# Shaping a minibinder against signal peptidase I

The starting design is a 66-residue minibinder that meets its target with two strands and a helix. The target is signal peptidase I from a Bacteroidales bacterium, and the sequence shown may be just one domain of it.

Target sequence: MNKQDLLPLNEVGLTLLSEGKTLKLRAEGFSMYPSIKPGSLVYIEPADIPALKKGDIVVWRLDPGFVMHRIVRKFEKNNQVFVVTRGDCNLYEDEALPENLIVGKVTGIEYPEGTPVALRRYMKPEPDYFLNRLSATIMRIRRSLKNKIRKAQS

Starting design: DYIFLSFEYKRREDGRFRTLKLHIEILRNGRIRSEELEFPYDSEDDPEYIRRLILAAVNEIYDAAA

Predicted complex (target, then binder):
Amino acid sequence: MNKQDLLPLNEVGLTLLSEGKTLKLRAEGFSMYPSIKPGSLVYIEPADIPALKKGDIVVWRLDPGFVMHRIVRKFEKNNQVFVVTRGDCNLYEDEALPENLIVGKVTGIEYPEGTPVALRRYMKPEPDYFLNRLSATIMRIRRSLKNKIRKAQS
Amino acid sequence: DYIFLSFEYKRREDGRFRTLKLHIEILRNGRIRSEELEFPYDSEDDPEYIRRLILAAVNEIYDAAA
């Protein structure tokens, strides 16, 4: 899927969040694994900037697209607040961004079948990035093997 | 209350023409409304036009759920 093909949907989401509406989206990546597993349903509310804190999973605009990562820390420079985010299984932190560019905050997660994910499983200030990355790699290998077996049996 | 958006991107067999299938599900005032919309989508189409078309559809369903 081309990034430009996703632009209209991303911009629709931004507009709806700016209007104070809650979005529900299906997650399609591994960067927040295992807190957000691929295929999970994610609820995103407009960000309450003053209330944002370390450990919150936030959405911010990356042109093109959106990023959904966890706040690692906040700092002030020249009377402007910046945040640093990182995917739970990513090797590196994202570049610091002004806090006011955050558009949304994850407030709920459901497994693909609709069962709520317990808050303690995704609201954590200190993820184990190495174990998360290892777990995500193992999970992707297992999915690849399942797909090859299914194709061979058809 | 939420607005659920999901889309599926379909390529025709010849690879030239695409279809965007949009599933919209809106929970508002304790009621769920769902619609599926299908648009022909050309790679030459203005992304802003498609964005406005999707927003119009979402808003129509959202307002109907009031």

Nothing here is measured in a lab; every structure and every outcome is a computed prediction.

The binder's first strand pairs with a target strand, with Ile3 and Leu5 making backbone hydrogen bonds to the stretch bearing target Thr22 and Lys24. The binder's helix lays Ile50, Arg51, Ile54, Leu55 and Val58 along a helical target surface formed by Pro8, Glu11, Val12, Thr15 and Leu16. From the binder's second strand, Arg18 and Glu25 form salt bridges with target Asp5 and Lys24, respectively.

Each step makes substitutions in the baseline, the best design so far, and is compared with it.

## Step 1: Position 47

Claim: the Pro47Met variant and the baseline bind the target about equally. True or false?

Prediction: True, about equally. Pro47, in the binder's helix, only grazes target Pro8, while the longer methionine rests against both Leu7 and Pro8. The added nonpolar contact brings no evident benefit, so the starting design remains the baseline.

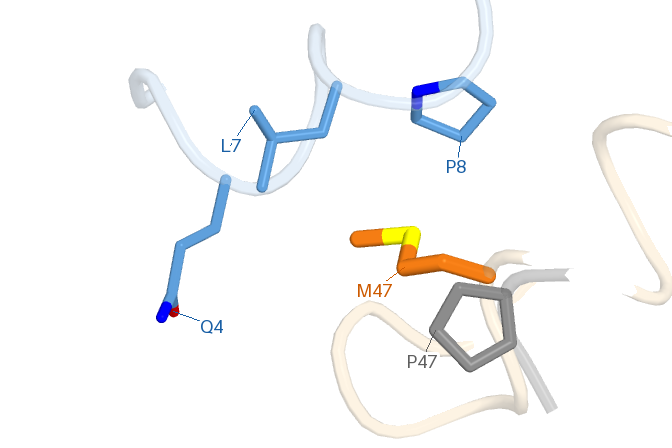
Pro47Met, with the old side chain in gray, the new one in orange, and target Gln4, Leu7 and Pro8 in blue. Only one of the repeated predictions is pictured each time, with dashes for its possible hydrogen bonds; the discussion ignores those that don't recur across predictions.

## Step 2: Positions 5, 41 and 55

Do Leu5Val, Tyr41Glu and Leu55His together favour binding or disfavour it?

Prediction: They disfavour it, and are discarded. Val5 loses the backbone hydrogen bond to target Lys24 and scarcely reaches Leu9, while Glu41, in a binder loop, lets go of target Asp5. His55 trades leucine's packing against target Val12, Thr15 and Leu16 for a hydrogen bond to Glu19. Binder Tyr9 and Arg18 lose contacts too. Poorer strand pairing and lost nonpolar packing are both plausible causes.

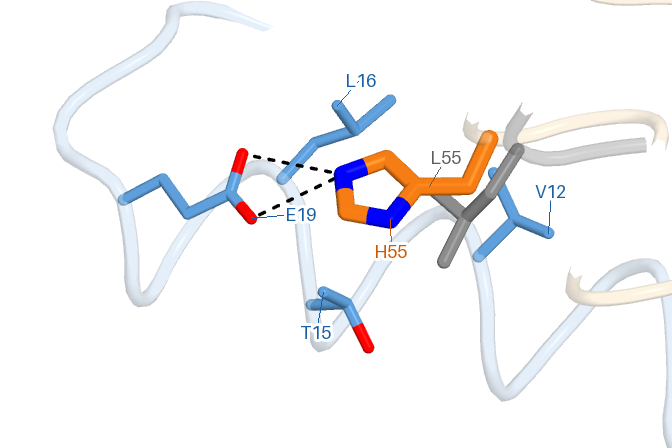
Leu55His with target Val12, Thr15, Leu16 and Glu19.

## Step 3: Positions 1, 7 and 58

Would you keep the variant with Asp1Ser, Phe7Tyr and Val58Gly, or drop it?

Prediction: Drop it; modelled binding suffers greatly. In the baseline, Asp1 brushes target Thr22, Phe7 sits against target Met1, Leu6 and Leu9, and Val58 covers target Leu16. The variant cannot be placed reliably, so its contacts are unknown. Glycine is a reasonable suspect, since it removes a nonpolar side chain and tends to destabilize helices, but its effect is not isolated.

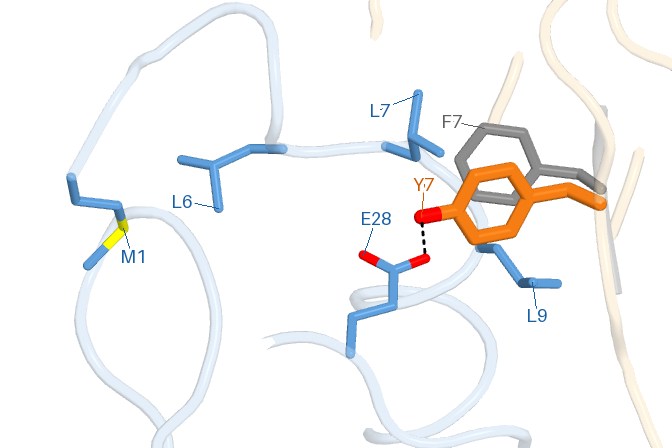
Phe7Tyr with target Met1, Leu6, Leu7, Leu9 and Glu28.

## Step 4: Position 18

Does Arg18Gln help or hurt?

Prediction: Neither. Arg18, on the binder's second strand, forms a salt bridge with target Asp5, which the neutral glutamine hardly touches. That charge pair appears dispensable, perhaps because water competes well for both partners. The baseline keeps arginine.

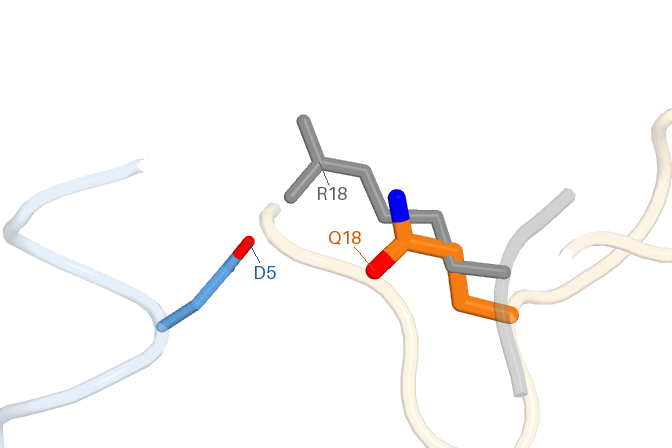
Arg18Gln with target Asp5.

## Step 5: Position 3

Claim: the Ile3Val variant and the baseline bind the target about equally. True or false?

Prediction: True. Valine, one carbon smaller, gives up contact with target Lys21 but retains Leu16 and the backbone hydrogen bonds to Thr22 and Lys24. Binder Leu5 also picks up target Val12. Both isoleucine and valine are beta-branched and suit strands, which may explain the tolerance. Ile3 stays.

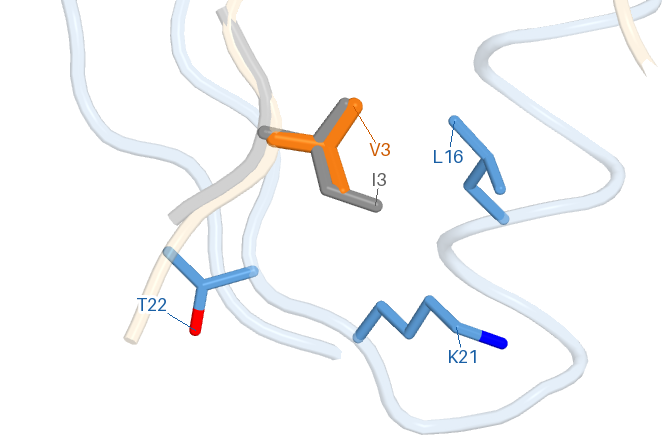
Ile3Val with target Leu16, Lys21 and Thr22.

## Step 6: Positions 17, 59 and 62

Do Phe17Leu, Asn59Arg and Tyr62Trp together favour binding or disfavour it?

Prediction: They favour it, and all three enter the baseline. Neither Phe17 nor Asn59 has a lasting target contact. Now Leu17, on the second strand, leans on target Asp5, and Arg59, on the helix, forms a salt bridge with target Glu19. Trp62 lies against target Lys21 as tyrosine does, with a broader ring. Binder Arg18 loses its salt bridge to target Asp5. The new contacts may outweigh that loss, but the credit belongs to the set.

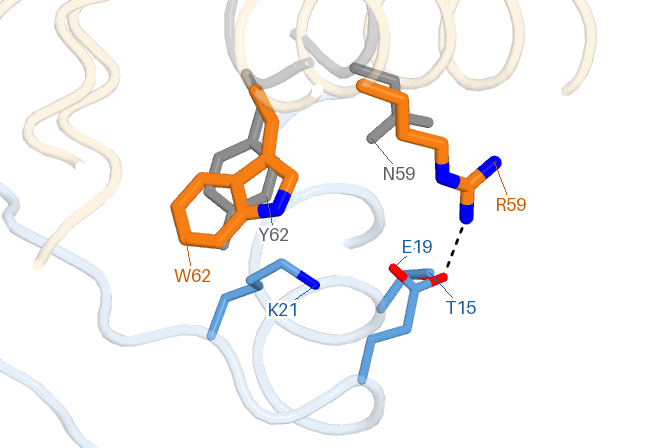
Asn59Arg and Tyr62Trp with target Thr15, Glu19 and Lys21.

## Step 7: Position 7

Would you keep the Phe7Tyr variant or drop it?

Prediction: Either way; expected binding doesn't shift. In this baseline, Phe7 on the first strand touches target Leu6 and Leu9, whereas tyrosine holds only Leu9. Binder Ile54 gains target Leu9, and binder Leu17 loses target Asp5. Phe7 stays, but the tolerated hydroxyl suggests that tyrosine alone does not explain step 3.

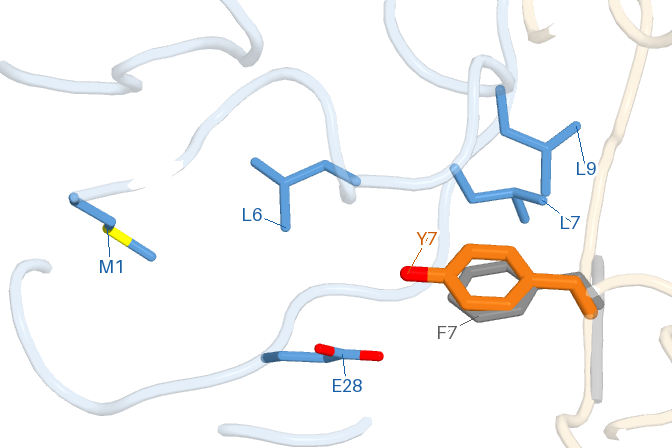
Phe7Tyr with target Met1, Leu6, Leu7, Leu9 and Glu28.

## Step 8: Positions 4, 7 and 51

Does combining Phe4Asn, Phe7Tyr and Arg51Lys help or hurt?

Prediction: It hurts, and the baseline stands. Phe4, on the first strand, spans target Lys24, Leu25 and Leu41, while the small, polar asparagine reaches only Lys24. Tyr7 retains target Leu6 and Leu9, and Lys51 retains target Pro8 and Glu11 but loses Val12. Uncovering the two leucines beneath Phe4 is a likely cost, though the lysine may contribute.

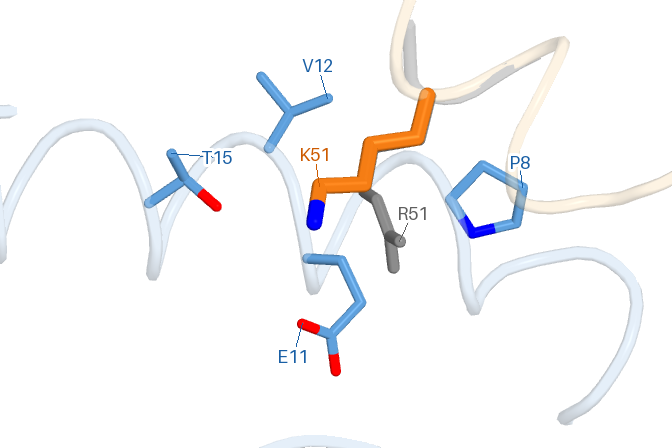
Arg51Lys with target Pro8, Glu11, Val12 and Thr15.

## Step 9: Positions 9, 50 and 51

Claim: the variant with Tyr9Phe, Ile50Ala and Arg51Gly binds about as well as the baseline. True or false?

Prediction: True, and the baseline is unchanged. Lacking the hydroxyl, Phe9 loses a hydrogen bond to the backbone of target Asp5; it still touches that residue but leaves Met1 and Leu6. Ala50 stays on target Pro8, while Gly51 only skims target Pro8 and Val12. Binder Phe4 and Leu17 also shed contacts. The contacts do not explain why so much loss is tolerated, and since Phe4 leaves the same leucines here, the explanation for step 8 remains tentative.

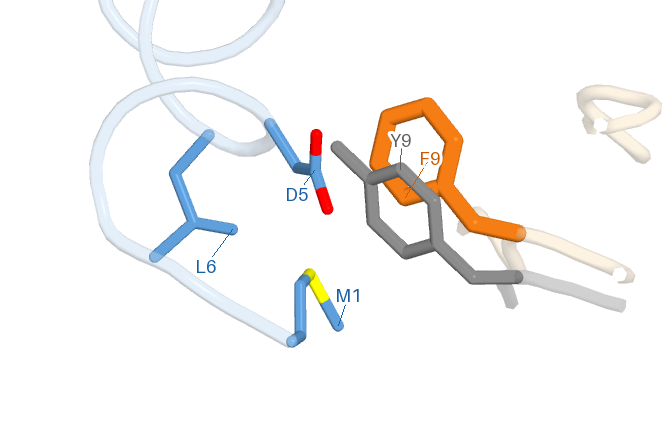
Tyr9Phe with target Met1, Asp5 and Leu6.

## Step 10: Positions 1, 20 and 59

Do Asp1Pro, Leu20Ile and Arg59Lys together favour binding or disfavour it?

Prediction: Neither, it seems, and none is carried forward. At the binder's tip, proline grazes target Thr22 just as aspartate does. Ile20, on the second strand, loses a faint contact with target Leu9. Lys59 keeps the positive charge but not the salt bridge to target Glu19, while binder Arg51 gains a hydrogen bond to target Thr15. Either the bridge matters little or other changes offset its loss.

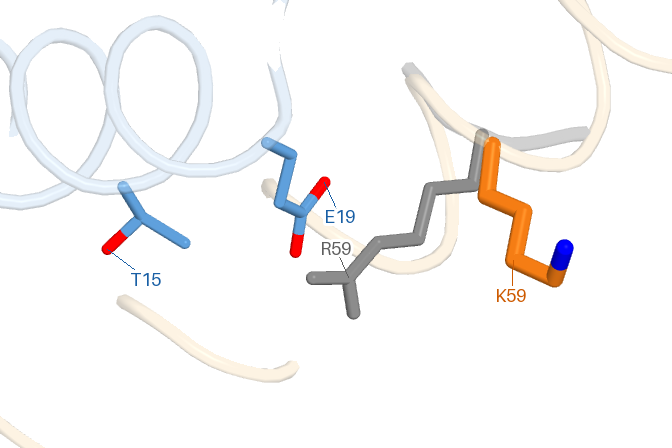
Arg59Lys with target Thr15 and Glu19.

## Step 11: Position 51

Would you keep the Arg51Ala variant or drop it?

Prediction: Keep it; computed binding improves, and Ala51 joins the baseline. Arginine lies against target Pro8, Glu11 and Val12, and alanine retains the first two, so the contacts alone do not explain the gain. Alanine strongly favours helices, and its methyl group may fit this spot more easily than a long, flexible, charged side chain.

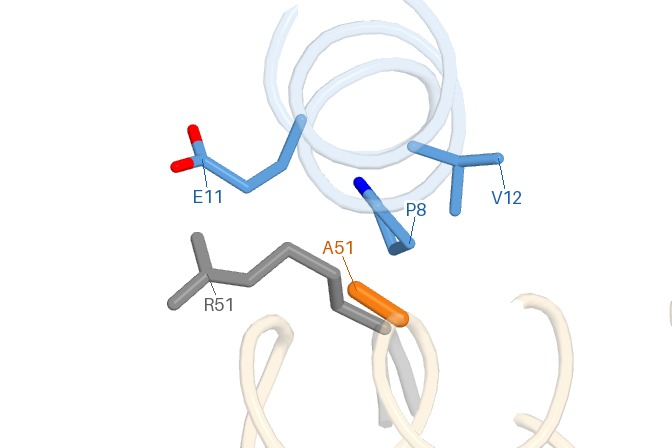
Arg51Ala with target Pro8, Glu11 and Val12.

## Step 12: Positions 7, 50 and 54

Does combining Phe7Met, Ile50Leu and Ile54Asp help or hurt?

Prediction: It hurts badly, and the set is dropped. Phe7 covers target Met1, Leu6 and Leu9, whereas methionine merely brushes Pro8 and Leu9. On the helix, Leu50 loses target Pro8, and Asp54 barely reaches target Val12, where isoleucine packs. Binder Tyr9, Tyr41 and Pro47 lose interactions too. A charge facing nonpolar Val12 is probably costly, although all three substitutions may share the blame.

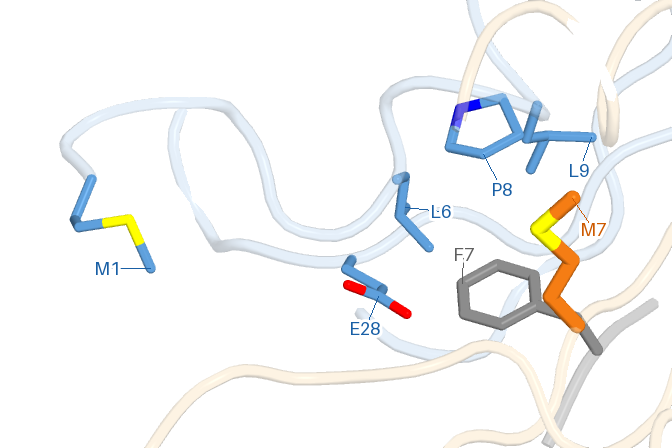
Phe7Met with target Met1, Leu6, Pro8, Leu9 and Glu28.

## Step 13: Positions 5, 9 and 55

Claim: the variant with Leu5Ile, Tyr9His and Leu55Glu binds about as well as the baseline. True or false?

Prediction: False; it is expected to bind far worse and is set aside. Ile5 touches target Leu9 but lacks the backbone hydrogen bond to Lys24. His9 loses target Asp5 and only grazes Met1. Glu55 retains target Val12 but releases Thr15 and Leu16, and binder Pro47 and Ala51 also lose contacts. As in step 2, disturbed pairing at position 5 accompanies a polar residue at 55, so their effects cannot be separated.

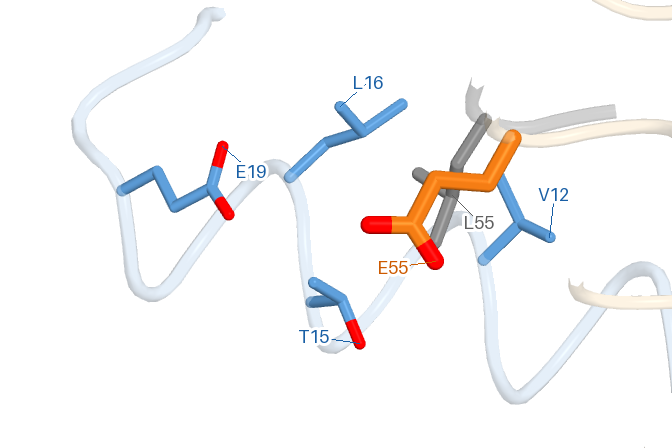
Leu55Glu with target Val12, Thr15, Leu16 and Glu19.

## Step 14: Positions 3, 7 and 47

Do Ile3Trp, Phe7Tyr and Pro47Ile together favour binding or disfavour it?

Prediction: They strongly disfavour it, so the baseline holds. Ile3 normally sits against target Leu16 and Lys21, Phe7 against target Met1, Leu6 and Leu9, and Pro47 against target Leu7 and Pro8. No trustworthy arrangement emerges for the variant. Since Phe7Tyr alone is tolerated and position 47 accepts methionine, bulky tryptophan crowding the paired strands is the likeliest cause, though unproven.

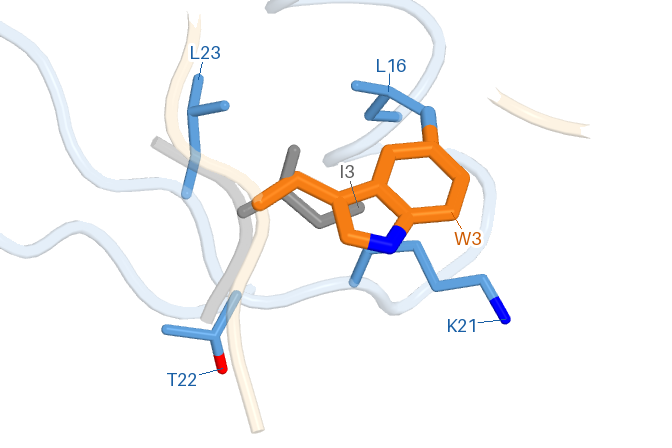
Ile3Trp with target Leu16, Lys21, Thr22 and Leu23.

## Step 15: Positions 7, 19 and 65

Would you keep the variant with Phe7Tyr, Thr19Leu and Ala65Leu, or drop it?

Prediction: Keep it; modelled binding improves, making this the baseline. Tyr7 leaves target Met1, retains Leu6 and Leu9, and hydrogen-bonds to Glu28. On the second strand, Leu19 reaches target Leu9 where threonine has no lasting contact, and binder Leu22 joins it. Helix position 65 stays off the interface, while binder Tyr9 and Tyr41 release target Asp5 and Pro8, respectively. Because Phe7Tyr alone is neutral in step 7, fuller burial of target Leu9 is an attractive explanation, but no substitution is isolated.

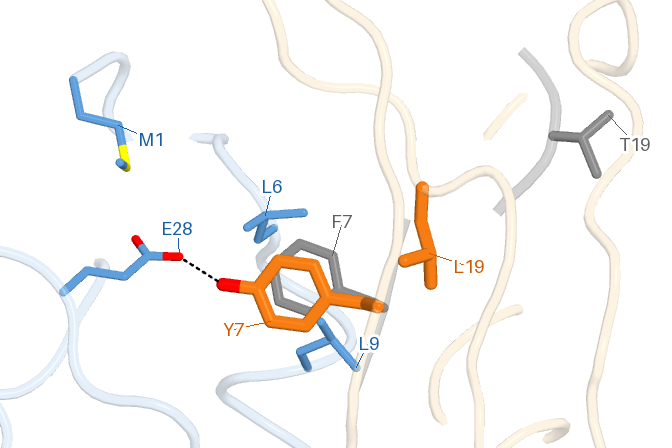
Phe7Tyr and Thr19Leu with target Met1, Leu6, Leu9 and Glu28.

## Step 16: Position 7

Does Tyr7Met help or hurt?

Prediction: It hurts, so Tyr7 stays. Methionine retains target Leu9 but loses Leu6 and the hydrogen bond to Glu28. Binder Leu5 also loses its backbone bond to target Lys24. A rigid aromatic ring may both fill this site and steady the strand better than a flexible chain.

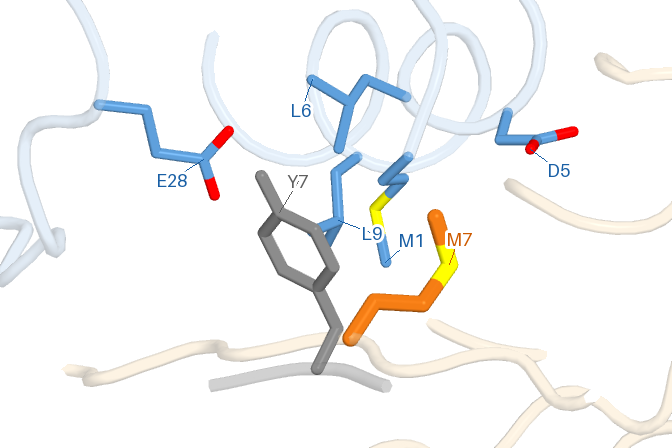
Tyr7Met with target Met1, Asp5, Leu6, Leu9 and Glu28.

## What this target wants from a binder

The best design comes from step 15 and carries Phe7Tyr, Phe17Leu, Thr19Leu, Arg51Ala, Asn59Arg, Tyr62Trp and Ala65Leu. It is predicted to bind far better than the start, with a confidently modelled interface.

Final design: DYIFLSYEYKRREDGRLRLLKLHIEILRNGRIRSEELEFPYDSEDDPEYIARLILAAVREIWDALA

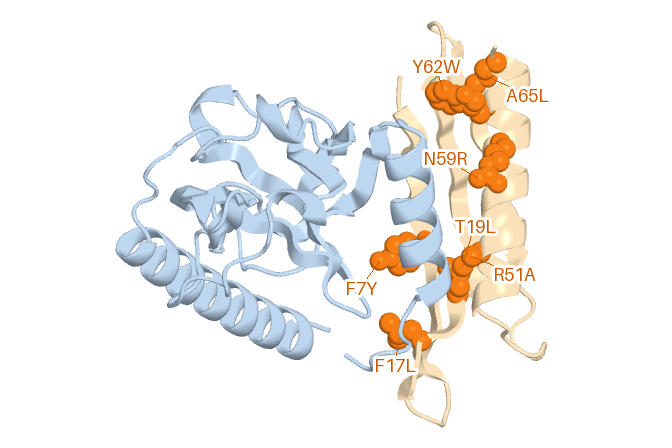
The final complex, with the target in pale blue, the binder in pale orange, and side chains that differ from the start as orange spheres.

The predictions favour a binder strand paired with target Thr22 and Lys24, carrying isoleucine or valine at position 3, phenylalanine at 4 and leucine at 5. Around target Leu9, they favour an aromatic residue at binder position 7 with leucines at 19 and 22.

On the binder's helix, they favour a small alanine at 51 beside target Pro8, and nonpolar Ile54, Leu55 and Val58 over target Val12 and Leu16. Binder Leu17, Arg59 and Trp62 help as a group, although individual salt bridges appear dispensable.

They argue against methionine at binder position 7. Judging only from combined substitutions, they also argue against tryptophan at 3, asparagine at 4, beta-branched residues at 5, polar or charged residues at 54 and 55, and glycine at 58.